# Fitting a helical minibinder to a chemotaxis protein

Let's begin with a tryptophan. It sits on a helix of our target, a chemotaxis protein from Halobacteroidaceae, its broad aromatic ring next in sequence to a flexible, charged lysine.

Here is the target: MKILLDNQELNIDKVNSLTEILEEIREDINDKIISEIYINGNIVTEEELINFDLNEVKSIEFLTKKSIRLVEETLTEANNYLPKLKKGFIDIANLFRDQEIIDANEKLQLCLDGVKWYTGVLMKILSLVYGENQEISEIKKLEEFNTLINKSLDAMEEDDWNLVANILEDDISIYIDEFIKLNNNLLEHIK

And here is our 84-residue starting minibinder: MRESLRDWRKRIEERLDDEDEDIDDYKFDGGDVDVGDIIEALELLKKKNRRYMRFLRNFDSDDDPLDVLRDLLREFRYPRKYFR

Backbone model:
Amino acid sequence: MKILLDNQELNIDKVNSLTEILEEIREDINDKIISEIYINGNIVTEEELINFDLNEVKSIEFLTKKSIRLVEETLTEANNYLPKLKKGFIDIANLFRDQEIIDANEKLQLCLDGVKWYTGVLMKILSLVYGENQEISEIKKLEEFNTLINKSLDAMEEDDWNLVANILEDDISIYIDEFIKLNNNLLEHIK
Amino acid sequence: MRESLRDWRKRIEERLDDEDEDIDDYKFDGGDVDVGDIIEALELLKKKNRRYMRFLRNFDSDDDPLDVLRDLLREFRYPRKYFR
């Protein structure tokens, strides 16, 4: 069995389990976190690693990142994505106004997955950066966004697709600017 | 449909109130996306945001920051299809 950590081969004396390998790697990487794990050239999660058949392992590769670098890279990715998400909601509004309902719904599904990704990212980073004293403008922004979600749902219940389009363009896409500002503030905070 | 969308929304909200469900695993099937699929996605997103707000308001200093970082790494790779 060949074990690599950041492209350096490791000598681990006796390997009785994949959990032991993982624990030894964690002790060696002090201020870093495991960013990628490969078994036999295939990427896996930590859960998949500890459940993998030890007898079938030919090679394990661990790649690491500094904890703050992961946060910085994630915020930078969001900074590139959020303007595209804003444009996406505007495009969907125009599709609804043109009565292209199937195309509008398909694009809206993708944009909602993007928002789901960002709100998850935001909450994880806020918990890492601010702790329990964190009030709270950031939490309030999620509540405000949920009110816009409810406004959209109410319009859909009434089959008022022009109102849905207006909410997407005038409320939700504009609210993405609040996420862009918050994302930039967090990125400046950790630099 | 006239009253069915309101009734359907209520049934989705009731289904998503199961606090043991992993709402992160929900995904669309890849077929035609209709109004019902969009309502479900909106209700799911709203519920997930409420869980996040509750978590941050009740943040316990005993939470392991390493587990949060591992979760963040998972989210960083997902969804890569949407970042073209």

That tryptophan is the target's Trp117. Each step makes a few swaps in the binder, always starting from the running best. No experiment stands behind what follows: structures and outcomes alike are predictions.

## The binder's helices and loops

Once Y52W in helix 3 and R77Y in helix 4 are introduced, the predicted interaction weakens. Neither this variant nor the starting design can be placed reliably on the target, so we have no contacts to explain why. We keep the start.

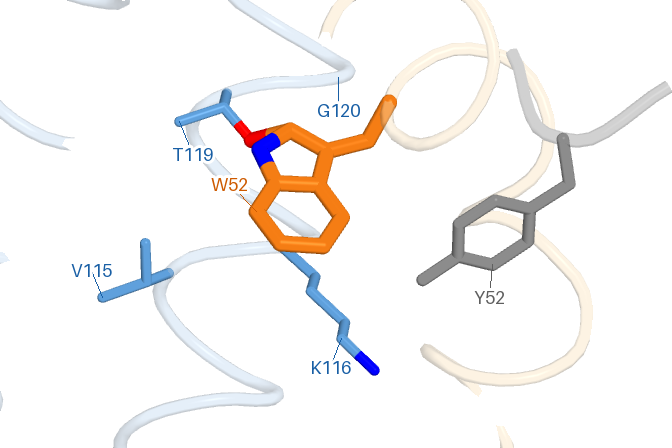
Y52W near target Lys116 and Thr119, with the old binder overlaid on the new pose, the old side chain gray, the new one orange and target residues blue. In every panel, a dashed line is a polar contact in that particular model; the text counts only contacts that most of the models share.

With R9V in helix 1 and V33L in a loop, the binder is predicted to hold the target less firmly. One swap removes a charge and the other adds bulk, but the placement remains uncertain. We drop both.

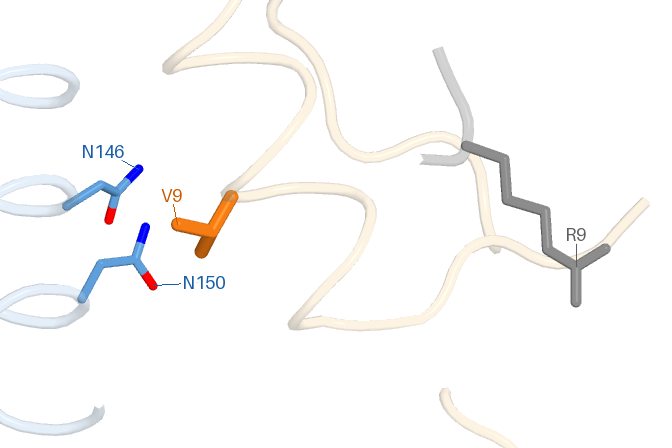
R9V near target Asn146 and Asn150, with the old binder overlaid on the new pose.

Relative to the running best, D24E in helix 2 with L56N in helix 3 is expected to bind worse. Trading leucine for polar asparagine may cost hydrophobic packing, though we have no trustworthy pose to check. The start stays.

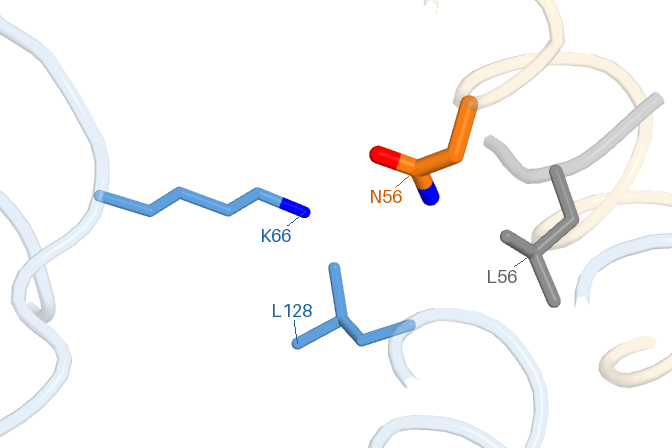
L56N near target Lys66 and Leu128, with the old binder overlaid on the new pose.

Once K46Q in helix 3 and F59Y in the following loop go in, modelled binding weakens. There is still no settled interface to interpret, and we leave the pair behind.

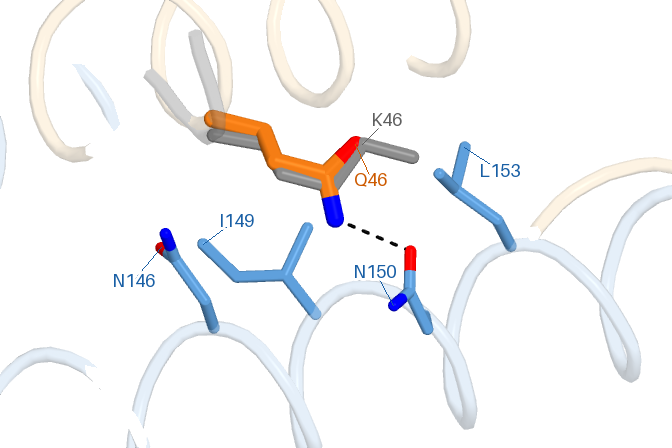
K46Q with target Asn146, Ile149, Asn150 and Leu153.

## Around the target's Asn146 and Trp117

With K46Q again, now joined by E75L and F76H in helix 4, the binder is predicted to hold on more firmly, and a credible pose emerges. Binder Gln46 hydrogen-bonds with target Asn146 and Asn150 and rests against Ile149. Binder Leu75 lies on target Trp117, Gly120 and Val121, with a backbone hydrogen bond to the tryptophan. Binder His76 meets target Leu70 and Glu73 and hydrogen-bonds to Thr74.

Leucine plausibly suits that nonpolar patch better than glutamate does, while glutamine and histidine both find polar partners. We cannot credit any swap alone, and all three enter the running best.

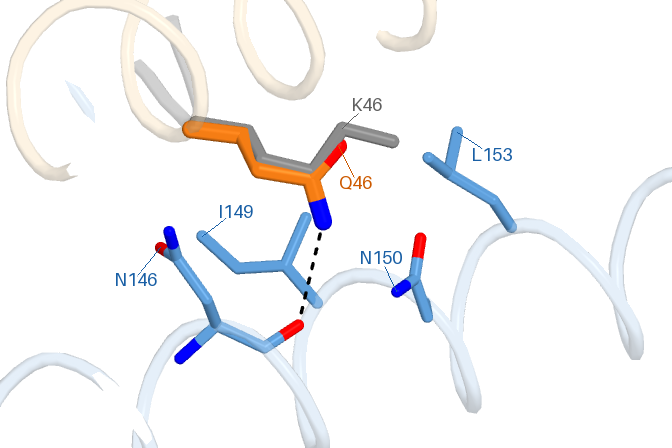
K46Q beside target Asn146, Ile149, Asn150 and Leu153.

## Along the binder's helix 3

Relative to this running best, the loop swap V33E with V35S and L44S in helix 3 is expected to bind worse. Beforehand, binder Val33 touches target Asn105, Glu106 and Gln109, binder Val35 leans on target Trp161, and binder Leu44 grazes target Lys116. Afterward the pose is uncertain, perhaps because the polar replacements give up that packing. We keep none of them.

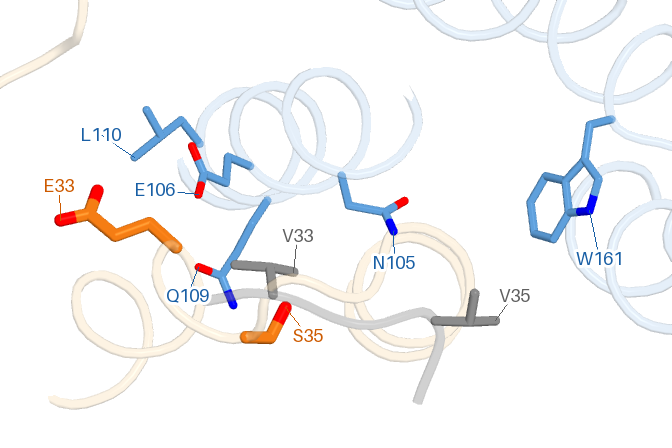
V33E and V35S near target Asn105, Gln109 and Trp161, with the variant overlaid on the earlier pose.

Once L5Y, L56W and L69F enter helices 1, 3 and 4, the predicted interaction weakens sharply. In the running best, binder Leu5 contacts target Glu157, binder Leu56 contacts target Leu126 and Ile139, and binder Leu69 contacts target Ser67 and Leu128. Aromatic rings may be too bulky for some of these places, and no dependable pose survives. The leucines stay.

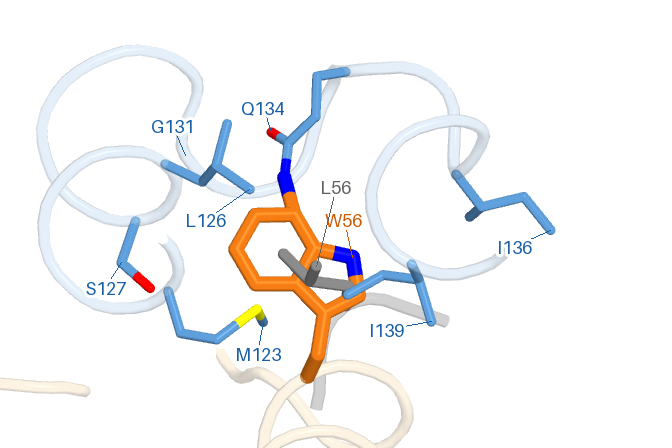
L56W among target Met123, Leu126, Ser127 and Ile139.

With R6K in helix 1 and L42A in helix 3, the modelled grip is far looser. Binder Arg6 starts out in a salt bridge with target Glu157, while binder Leu42 nestles among target Leu112, Ile149, Leu153 and Met156. Lysine keeps the charge, but alanine would leave that hydrophobic pocket underfilled. That is the likelier cause, though the swaps come together and the variant cannot be placed reliably. We discard both.

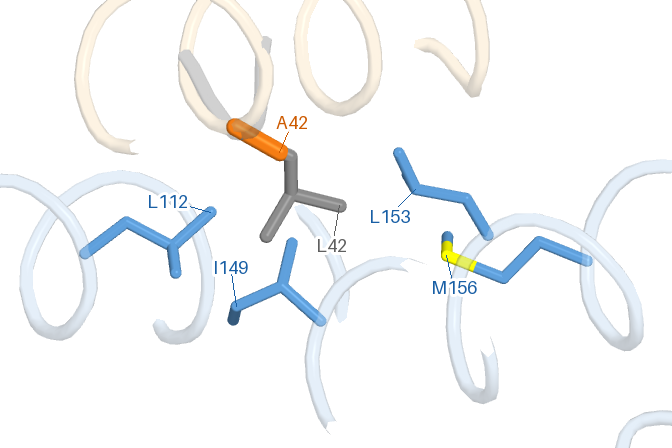
L42A among target Leu112, Ile149, Leu153 and Met156.

Relative to the running best, L5Y with Q46F and L56M is predicted to bind far worse. Phenylalanine cannot make the side-chain hydrogen bonds that binder Gln46 offers target Asn146 and Asn150. That may matter, but the contacting leucines change too, and the pose again becomes uncertain. Nothing carries forward.

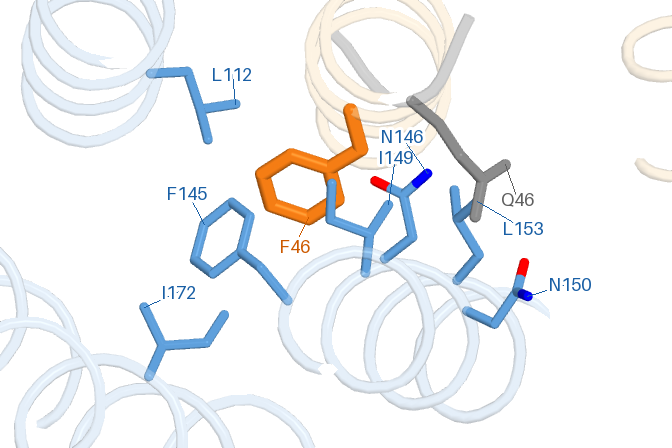
Q46F near target Asn146, Ile149 and Asn150, with the variant overlaid on the earlier pose.

## The target's Lys116 to Met123

Once Y52Q in helix 3 and L66E in helix 4 are introduced, the computed interaction strengthens. Where binder Tyr52 covers target Thr119, Gly120 and Met123, the smaller glutamine keeps just Met123. Where binder Leu66 only brushes target Ile33, glutamate forms a salt bridge with target Arg26. Elsewhere, binder Asn49 gains packing against target Asn146, while binder Phe59 leaves target Glu132. The charge pairing or an easier fit for helix 3 could explain the gain, and we keep both swaps.

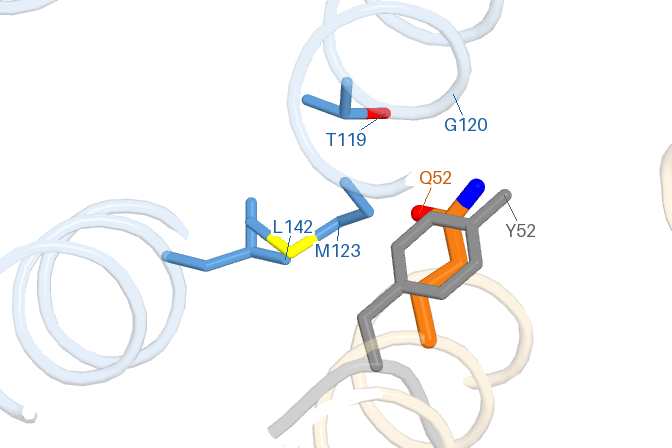
Y52Q with target Thr119, Gly120, Met123 and Leu142.

With I23L in helix 2 and K48Y in helix 3, the binder is predicted to hold the target more firmly. Binder position 23 keeps its backbone hydrogen bond to target Lys116 but stops packing there. At binder position 48, a lysine lying against that same target lysine becomes a tyrosine that also reaches target Gly120, plausibly replacing charge repulsion with ring packing.

Binder Phe28 and Leu45 also pick up target Leu112. Notice that binder Glu66 loses its salt bridge, so that pairing seems dispensable. Both swaps join the running best.

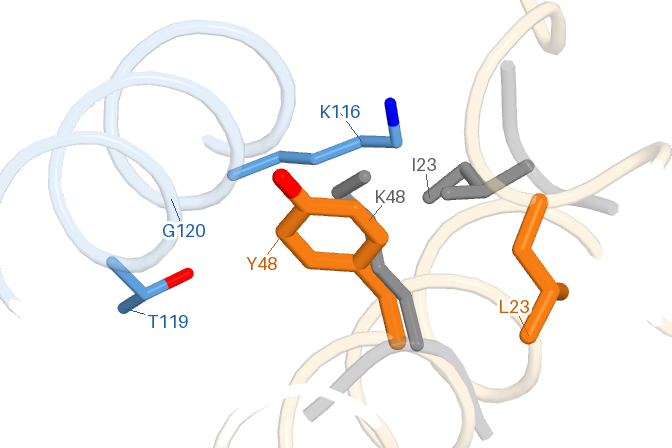
K48Y and I23L with target Lys116, Thr119 and Gly120.

## The loops beside the interface

Relative to the running best, V35A in helix 3 with P79F in the tail loop is expected to bind about the same. Alanine still touches target Trp161. Binder Phe79 reaches target Glu77, Tyr81 and Trp117, where proline has no lasting contact. But binder Arg80 loses its packing on those same aromatic rings, so we may simply be trading contacts. We adopt neither swap.

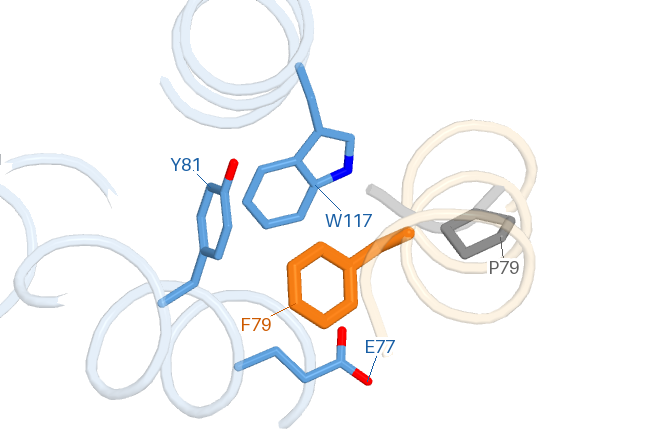
P79F with target Glu77, Tyr81 and Trp117.

Once D24L in helix 2, F28Y in a loop and D71E in helix 4 are introduced, predicted binding is essentially unchanged. Binder position 24 goes from skimming target Lys116 to resting on Asp113. Binder Tyr28 only grazes target Gln109, whereas phenylalanine covers Gln109, Leu112 and Asp113. Binder Glu71 touches target Lys124 without aspartate's salt bridge, while binder Gln52 gains a hydrogen bond to that lysine. Gains and losses appear to cancel, and the running best stands.

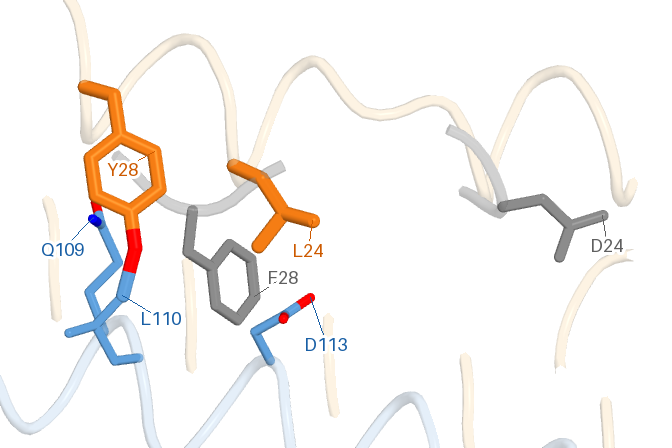
F28Y and D24L near target Gln109, Leu110 and Asp113, with the old binder overlaid on the new pose.

## Around the target's Ser127 and Leu153

With R9H in helix 1 and V68D in helix 4, the predicted hold is far weaker. Binder Arg9 forms salt bridges with target Asp154 and Glu157, whereas the shorter histidine makes no consistent contact. Binder Asp68 keeps valine's contacts with target Lys124 and Leu128, adding a salt bridge to Lys124 and a hydrogen bond to Ser127. Those additions apparently cannot repay losing the arginine, placing a charge against leucine, or both. We drop the pair.

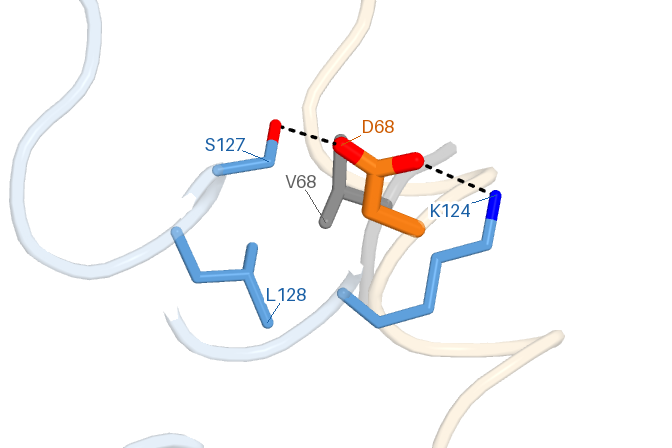
V68D with target Lys124, Ser127 and Leu128.

Relative to the running best, E43P with L56F, both in helix 3, is expected to bind far worse. Binder position 43 still touches target Leu153, but proline lacks the backbone amide hydrogen a helix relies on and may distort it. Binder Phe56 keeps target Leu126, Ser127 and Ile139, exchanging Met123 and Gln134 for Ile136. The contacts alone hardly explain so large a drop, and we keep neither swap.

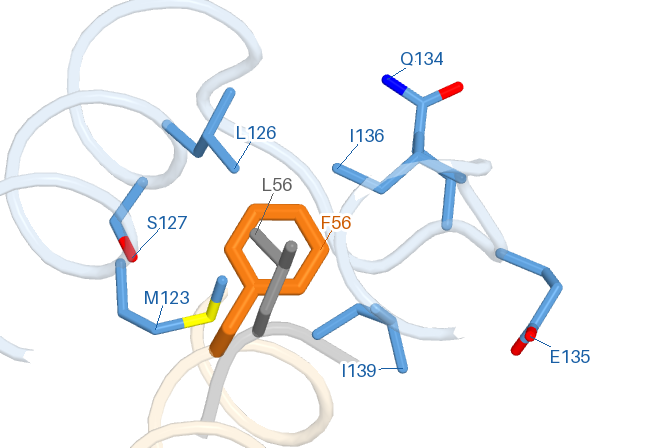
L56F among target Met123, Leu126, Ser127, Ile136 and Ile139.

## The whole interface

Our overall best carries I23L, K46Q, K48Y, Y52Q, L66E, E75L and F76H, and is predicted to bind far better than the start.

Here is its sequence: MRESLRDWRKRIEERLDDEDEDLDDYKFDGGDVDVGDIIEALELLQKYNRRQMRFLRNFDSDDDPEDVLRDLLRLHRYPRKYFR

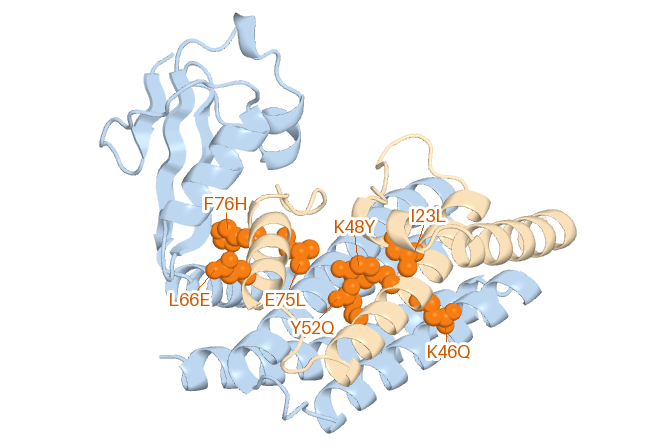
The final complex, with the target pale blue, the binder pale orange and side chains that differ from the start as orange spheres.

So what does this target want? The predictions favor an interface carried by binder helices 3 and 4, with leucines on the nonpolar patches: binder Leu42 by target Leu112 and Met156, binder Leu56 by target Leu126 and Ile139, and binder Leu75 on our tryptophan, Trp117.

Around these, they favor hydrogen bonds from binder Gln46 to target Asn146 and Asn150, and from binder His76 to target Thr74. They also favor binder Tyr48 against target Lys116, a modestly sized binder Gln52 against target Met123, and the long, positive binder Arg9 facing target Asp154 and Glu157.

Because the swaps come in groups, each preference is an inference. With that caution, the predictions argue against shrinking binder Leu42, replacing Leu56 or Arg9, making Val33, Val35 or Val68 polar, and putting proline inside helix 3.